The starting design is an 86-residue minibinder set against a phosphoribosyltransferase from Bacteroides. Its first strand pairs with the edge of the target's sheet, and helices on either side supply further side chains. All structures and effects described here come from a computational model: they are plausible, but nobody has measured them.

Target sequence: MKEGHVVSLTAKLFSLAMSRIYTITDKKGNSILIPIPASTRDRHMQRFSYFCHLLSERTGIRNGYNAIQIESDRAELKGVRNVDKIFNLKFNPSLFSDKQVILIDDVLNSGTGFIQIKRKLIDLGAKSVIGVFLVKTKEEE

Starting binder sequence: MKGYDYDEFFNIEDLKEAIKEDKSEIDILYVGPYVDDELNELARKLKKYNVKIFVYPKGSKNEEDREIFRKFLKFLRRLLKALEAQ

Folding the sequences together gives this model.
């Protein structure tokens, strides 16, 4: 079905928000879009592979879907404190070193802590991190 | 009926630490049929801490979306309180 990748309302709203973020970051033109990883490879691919492609095409921001890769699946850790939520991830710093990272997530599905991902990105050479999070009604899904 | 629990989506202490660290910004995209003066005031106050709230009014008003809005305001109040206590 060719329309299986067509923009949903969620993707349209993210695209509008990304246009504002692009304006904020446009001063240097050196940004990369990275999704917060899901807990498993399959869920991550289903959620973000096409979505990041679509956002990158609509905004002109570099697609960083592969900047963080899941090496092993893990259990959901939503709401759990003081545990390493990124132990199963491989970071590819050549894709984000010296760049502003635009780190995106849909809060309904996040199992990975924003702070741990942000700290790791900065430690590995990212220039800055903007977290972009969507809060929407369930009826928009 | 499944609702959002925004306190579980963001650990307030983790967000507070992220905001304290240089080189970060938090953008929150709210999409829903409810907007009020409290949301606007919270958005204004949070901007000082590099938390920007972008509001996209959408949909018809209903009780489920009203509850989501109340939970979102509760989360924003808690976040602002934590940031102001620093």
């Amino acid at each position: 079905m060719k329309e299986g990748h067509v923009v949903s309302l969620t993707a349209k709203l993210f695209s509008l928000a990304m246009s504002r973020i692009y304006t904020i970051t446009d001063k240097k033109g050196n940004s990369i879009l990275i999704p917060i990883p899901a807990s498993t490879r399959d869920r991550h691919m289903q959620r973000f592979s096409y979505f990041c492609h679509l956002l990158s095409e609509r905004t002109g921001i570099r697609n960083g879907y592969n900047a963080i890769q899941i090496e092993s699946d893990r259990a959901e850790l939503k709401g759990v404190r003081n545990v390493d939520k990124i132990f199963n991830l491989k970071f590819n710093p050549s894709l984000f070193s010296d760049k502003q990272v635009i780190l995106i997530d849909d809060v309904l599905n996040s199992g990975t802590g924003f702070i741990q991902i942000k700290r790791k990105l900065i430690d590995l050479g990212a220039k800055s991190v903007i977290g972009v999070f969507l809060v929407k009604t369930k009826e928009e899904e | 009926m499944k609702g959002y629990d925004y306190d579980e989506f963001f650990n307030i202490e983790d967000l507070k630490e992220a905001i304290k660290e240089d080189k970060s910004e938090i953008d929150i995209l709210y999409v829903g049929p409810y907007v009020d003066d409290e949301l606007n005031e919270l958005a204004r106050k949070l901007k000082k801490y590099n938390v920007k709230i972008f509001v996209y009014p959408k949909g018809s008003k209903n009780e489920e979306d009203r509850e989501i809005f109340r939970k979102f305001l509760k989360f924003l109040r808690r976040l602002l309180k934590a940031l102001e206590a620093q």

Binder residues 25 to 31 form backbone hydrogen bonds along the target from Val129 to Thr137. Nearby, the binder's Phe9 and Phe10 rest on target Leu108 and Phe133, respectively. Each trial alters the template, meaning the best design so far.

## Trial 1: positions 2, 23 and 26

The changes are Lys2Gln, Lys23Tyr and Ile26Trp. Lys2 has no lasting contact, Lys23 meets target Ser128 and Val129, and Ile26 lies against target Phe114 and Phe133. This variant probably binds far less strongly and is dropped. The model finds no reliable placement for it. Tryptophan may be too bulky between the phenylalanines, though the other changes could contribute.

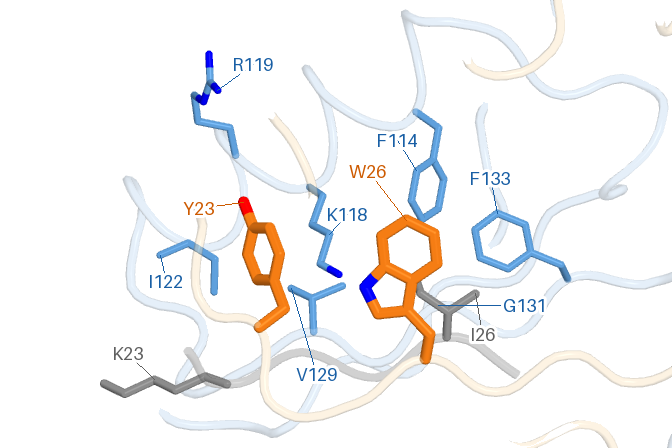
Lys23Tyr and Ile26Trp, with old side chains gray, new ones orange, and target residues including Phe114, Val129 and Phe133 blue. Dashes in these pictures mark polar contacts in a single prediction; some don't hold up in repeat predictions, and the text doesn't count them.

## Trial 2: positions 27, 56 and 65

Asp27Ala, Tyr56Phe and Asp65Ala replace residues touching target Val132, Leu13 and Thr137, respectively. Bearing these substitutions, the binder is predicted to bind much more strongly, and it becomes the template. Those contacts persist, as do the backbone bonds at 27, while Phe56 also reaches target Ala17. Removing polar groups from a largely hydrophobic interface probably lowers the cost of shedding water, but the credit cannot be divided.

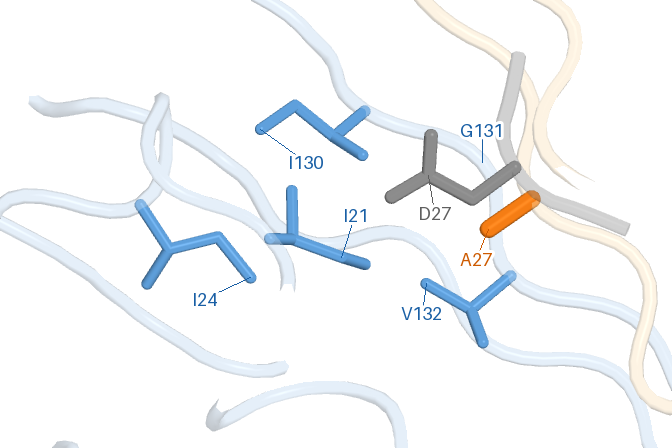
Asp27Ala beside target Ile21, Ile130 and Val132.

## Trial 3: positions 10 and 25

Next come Phe10Leu and Glu25Asp. Phe10 covers a target patch including Leu108, Phe114 and Phe133. Glu25 hydrogen-bonds to target Thr23 and pairs with the backbone of Val129 and Gly131. Once these changes are made, the modelled interaction weakens, so the template stands. Leu10 loses its hold, and Asp25 gives up the Thr23 and Val129 bonds. Both lost packing and aspartate's poor fit in strands could matter.

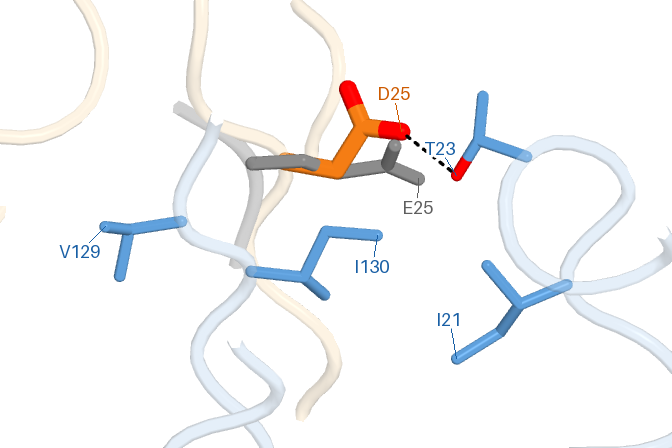
Glu25Asp near target Thr23, Val129 and Ile130.

## Trial 4: positions 9 and 65

This trial pairs Phe9Leu with Ala65Lys. Phe9 touches target Leu108 and Val135, and Ala65 touches target Thr137. Predicted binding drops, and neither change is kept. Leu9 leaves Val135 for the target's more polar Lys78 and Asn109, while Lys65 stays on Thr137. The smaller leucine may cover the hydrophobic surface less well, and lysine may be unwelcome near target Lys136 and Lys138.

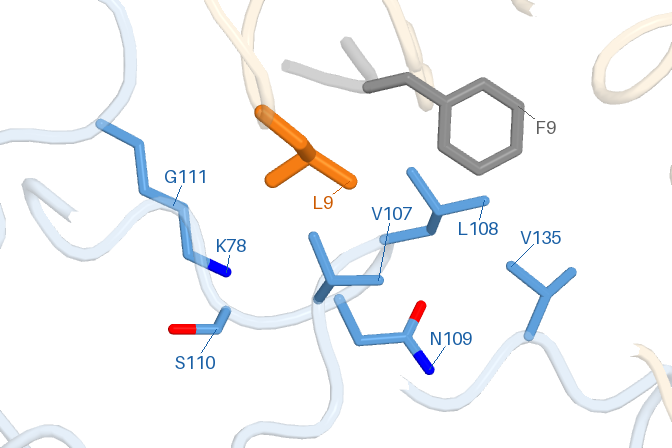
Phe9Leu near target Lys78, Leu108, Asn109 and Val135.

## Trial 5: positions 8 and 25

Glu8Ala removes a side chain that grazes target Asn109, and Glu25Asp again shortens the one bonded to target Thr23. The variant probably binds much less strongly and is set aside. Asp25 retains only its backbone pairing with target Gly131, and the binder shifts, pulling Phe9 and Phe10 off target Leu108. Aspartate at 25 is now a repeated suspect, though it is never tested alone.

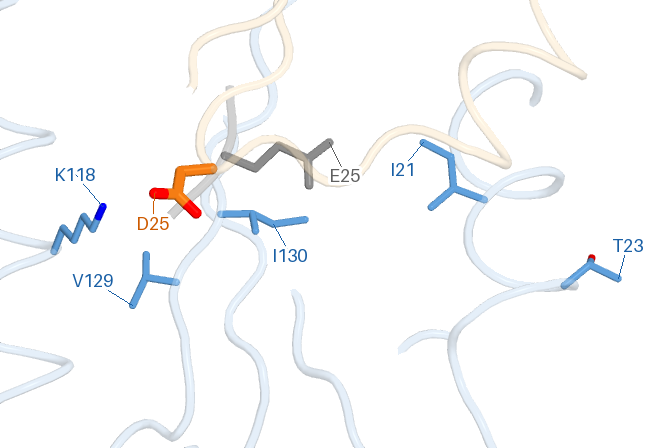
Glu25Asp with target Ile21, Thr23, Val129 and Ile130.

## Trial 6: positions 8 and 26

Glu8Asp alters that same lightly engaged glutamate, and Ile26Met replaces the residue on target Phe114 and Phe133. With these substitutions, the binder is expected to bind far more weakly, leaving the template in place. Met26 touches both rings and Asp8 brushes target Lys78 and Gly79, so these contacts explain little. Elsewhere, binder Phe10 loses target Leu108, hinting at disturbed packing.

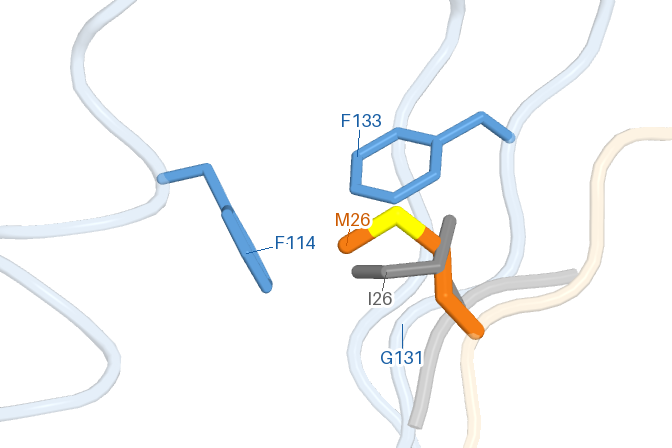
Ile26Met beside target Phe114, Gly131 and Phe133.

## Trial 7: positions 21, 29 and 54

The changes are Glu21Leu, Leu29Gln and Phe54Met. Glu21 forms salt bridges with target Lys118 and Arg119. Leu29 nestles among target Phe14, Ala17 and Leu134, and Phe54 covers target Ala17, Arg20 and Ile21. The computed interaction is severely undermined, and the variant is discarded. The salt bridges vanish, Gln29 loses Phe14, and Met54 loses Arg20. Placing a polar amide in the hydrophobic site at 29 is one likely cost.

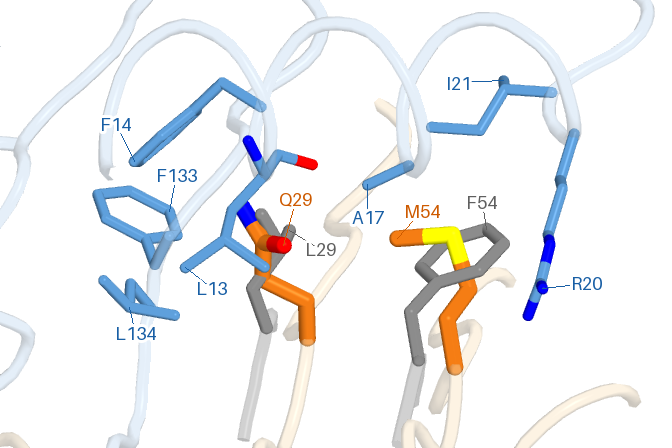
Leu29Gln and Phe54Met against target Phe14, Ala17, Arg20 and Leu134.

## Trial 8: positions 24 and 29

Ser24Thr changes a residue resting on target Lys118, and Leu29Ile changes the one beside target Phe14, Ala17 and Leu134. Binding rises in the model, making this the template. Thr24 hydrogen-bonds to Lys118, and Ile29 adds target Val132 to its neighbors. Both residues branch at the beta carbon, which generally suits strands, so either may steady this edge as well as adding contact.

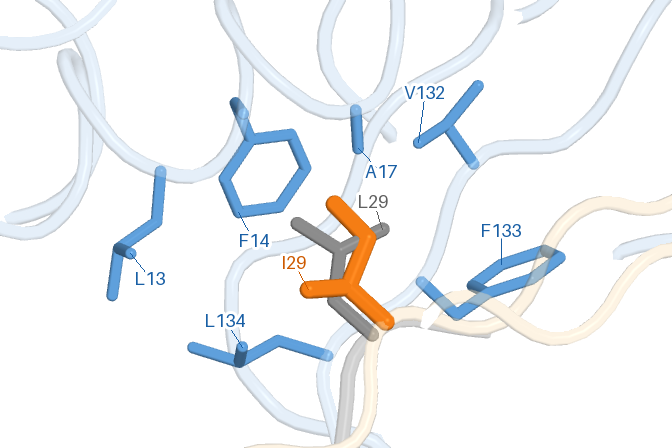
Leu29Ile among target Phe14, Ala17, Val132 and Leu134.

## Trial 9: positions 10, 13 and 25

This trial combines Phe10Met, Glu13Ala and Glu25Ala. Phe10 touches target Leu108 and Phe133, Glu13 has no steady partner, and Glu25 bonds to target Thr23. The variant probably binds about as strongly, so the template stays. Met10 keeps both neighbors and adds target Phe114. Ala25 loses Thr23 but preserves the backbone pairing, suggesting that the side-chain bond is dispensable.

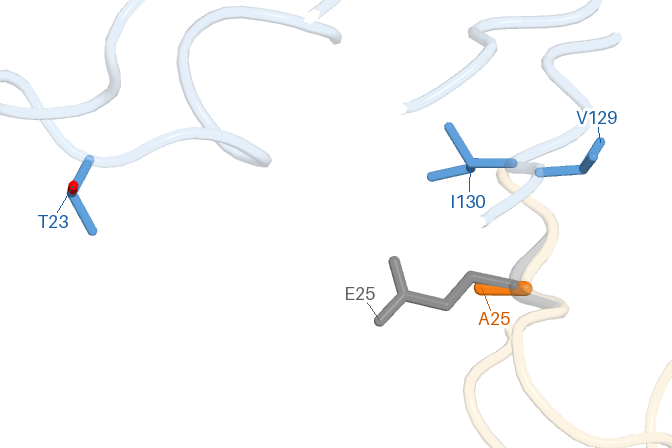
Glu25Ala near target Thr23, Val129 and Ile130.

## Trial 10: positions 17, 26 and 65

Glu17Tyr, Ile26Asn and Ala65Gln replace, in order, a salt-bridge partner of target Arg119, the residue on target Phe114 and Phe133, and a neighbor of target Thr137. Carrying these, the binder is predicted to bind much less strongly and is dropped. No dependable bound arrangement emerges. Polar asparagine against aromatic rings is a plausible cause, although it is not isolated.

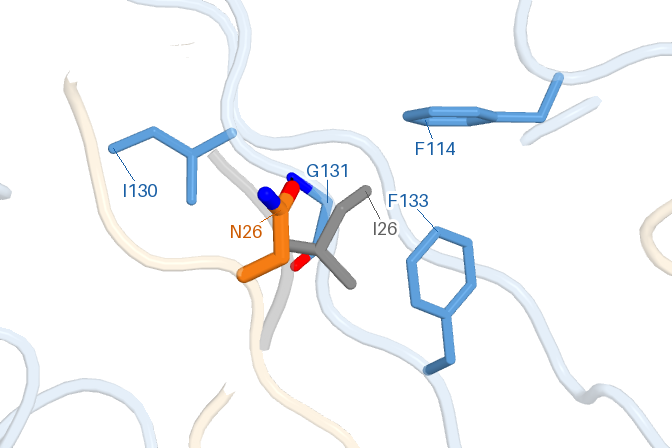
Ile26Asn beside target Phe114 and Phe133.

## Trial 11: positions 18 and 25

Ala18Phe enlarges a residue touching target Ile115, and Glu25Ile replaces the glutamate lying on target Thr23 and Ile130. The modelled interaction weakens, and the template remains. Phe18 reaches target Phe114, Lys118 and Val129 through Gly131, but binder residues 23 and 25 lose their backbone bonds to Val129. The ring may wedge this end of the strand away.

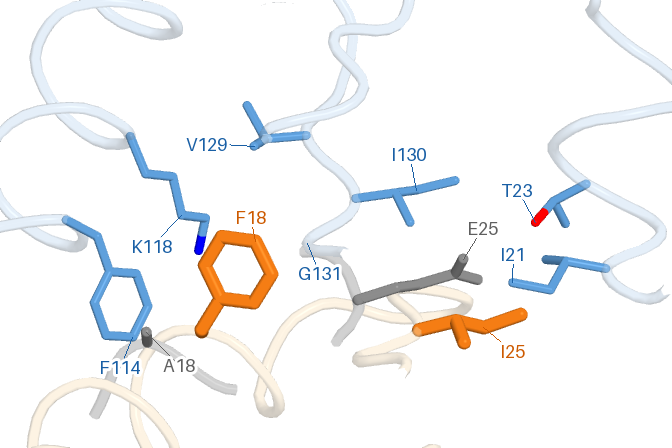
Ala18Phe and Glu25Ile near target Ile21, Phe114, Lys118 and Val129.

## Trial 12: positions 15 and 31

The changes are Leu15Phe and Val31Tyr. Leu15 has no consistent contact, while Val31 touches target Leu13 and Lys136. Predicted binding holds about steady, and neither is adopted. Phe15 reaches a target patch including Leu108 and Phe133, and Tyr31 adds target Leu9 and a hydrogen bond to Glu139. The contacts do not explain why these additions bring no clear gain.

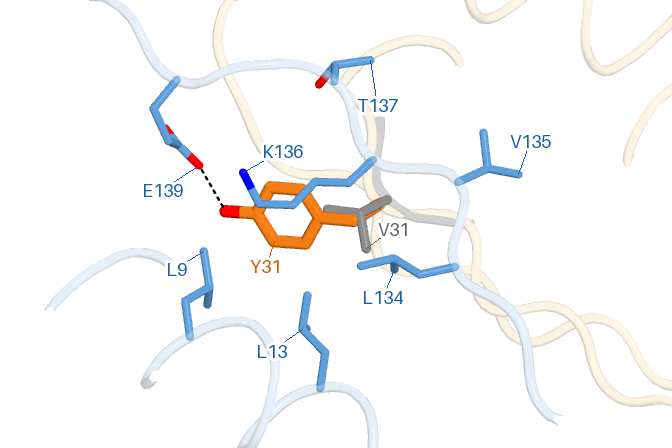
Val31Tyr with target Leu9, Leu13, Lys136 and Glu139.

## Trial 13: positions 10 and 56

Phe10Met returns at the site on target Leu108 and Phe133, joined by Phe56Tyr against target Leu13, Leu16 and Ala17. This variant probably binds about as well as the template, which is retained. Met10 again adds target Phe114, while Tyr56 keeps only Leu13. Unless the effects cancel, the aspartate removals probably account for more of trial 2's gain than Tyr56Phe does.

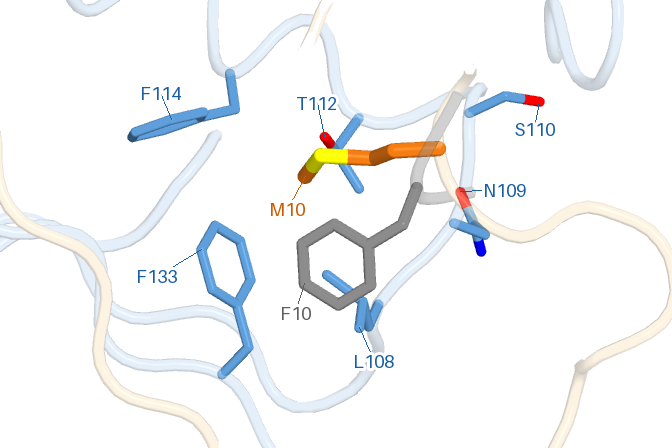
Phe10Met near target Leu108, Phe114 and Phe133.

## Trial 14: positions 6 and 26

Tyr6Trp changes a ring on target Leu108 and Val135, and Ile26Leu changes the residue on target Phe114 and Phe133. With both, computed binding strength is essentially unchanged, as is the template. Trp6 keeps only Val135, and Leu26 only Phe133. Leucine's similarity to isoleucine in size and hydrophobicity may explain the tolerance at 26.

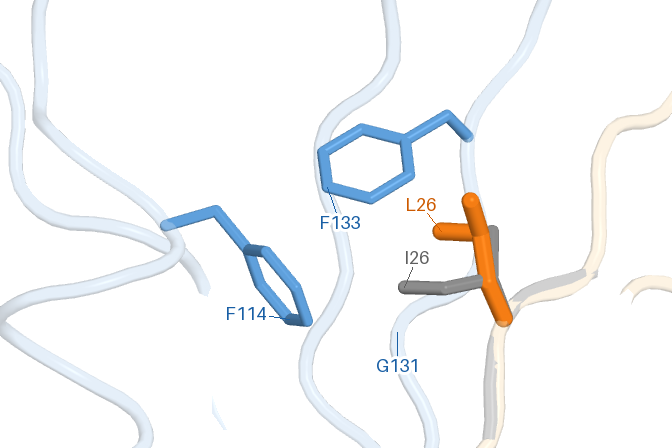
Ile26Leu beside target Phe114 and Phe133.

## Trial 15: positions 21 and 29

Glu21Lys reverses the charge facing target Lys118 and Arg119, while Ile29Leu restores the original residue near target Phe14, Val132 and Leu134. The predicted interaction is roughly preserved, and the template stays. Lys21 loses contact, nearby backbone bonds to target Val129 lapse, and Leu29 trades Val132 for target Leu13. The salt bridges seem expendable, and either hydrophobic isomer appears to serve at 29.

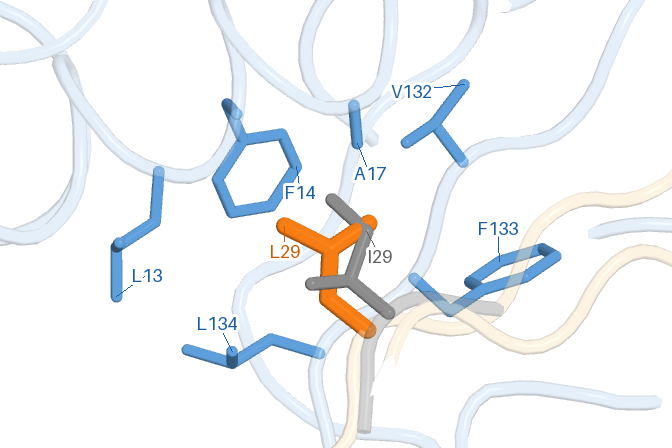
Ile29Leu among target Leu13, Phe14, Val132 and Leu134.

## Trial 16: positions 6 and 14

Tyr6Phe removes a hydroxyl from the ring on target Leu108 and Val135. Asp14Asn neutralizes a residue that touches target Ile115 and forms a salt bridge with Arg81. Modelled binding rises, and the variant becomes the template. Phe6 adds target Val107, while Asn14 keeps Ile115 without the salt bridge. Lower polarity beside hydrophobic surface may help at either site.

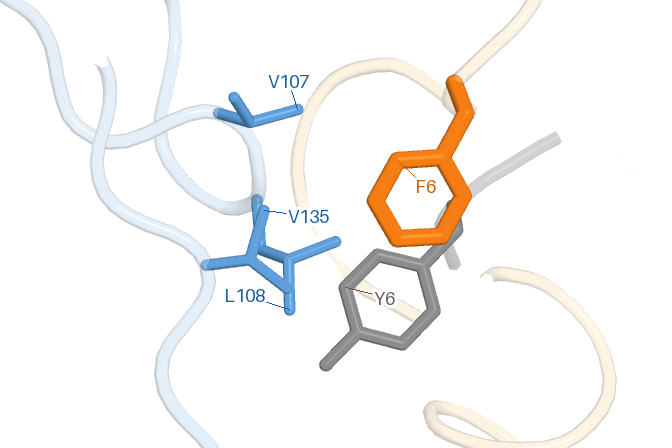
Tyr6Phe against target Val107, Leu108 and Val135.

## What the predictions favor

The best design is that of trial 16, predicted to bind far more strongly than the start. It carries Tyr6Phe, Asp14Asn, Ser24Thr, Asp27Ala, Leu29Ile, Tyr56Phe and Asp65Ala.

Final binder sequence: MKGYDFDEFFNIENLKEAIKEDKTEIAIIYVGPYVDDELNELARKLKKYNVKIFVFPKGSKNEEAREIFRKFLKFLRRLLKALEAQ

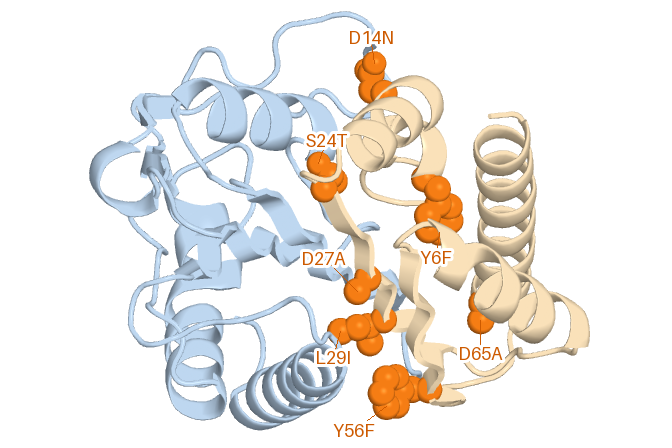
The final complex, with the target pale blue, the binder pale orange, and side chains that differ from the start as orange spheres.

The predictions favor a binder strand paired with target Gly131, Phe133, Val135 and Thr137. Along it, they prefer threonine at 24, alanine at 27, and isoleucine or leucine at 26 and 29. Phenylalanines at binder positions 6, 9 and 10 cover the hydrophobic patch around target Val107, Leu108, Phe114 and Phe133, with methionine tolerated at 10. Aromatic rings at 54 and 56 cover the target surface from Leu13 to Ile21, and alanine suits 65, beside target Thr137.

Because changes come in groups, the warnings are provisional. The predictions discourage polar residues at binder positions 26 and 29, tryptophan or methionine at 26, aspartate at 25, 27 or 65, leucine at 9 or 10, and bulk at 18. Well-fitted hydrophobic side chains around the paired strand appear to matter more than peripheral salt bridges.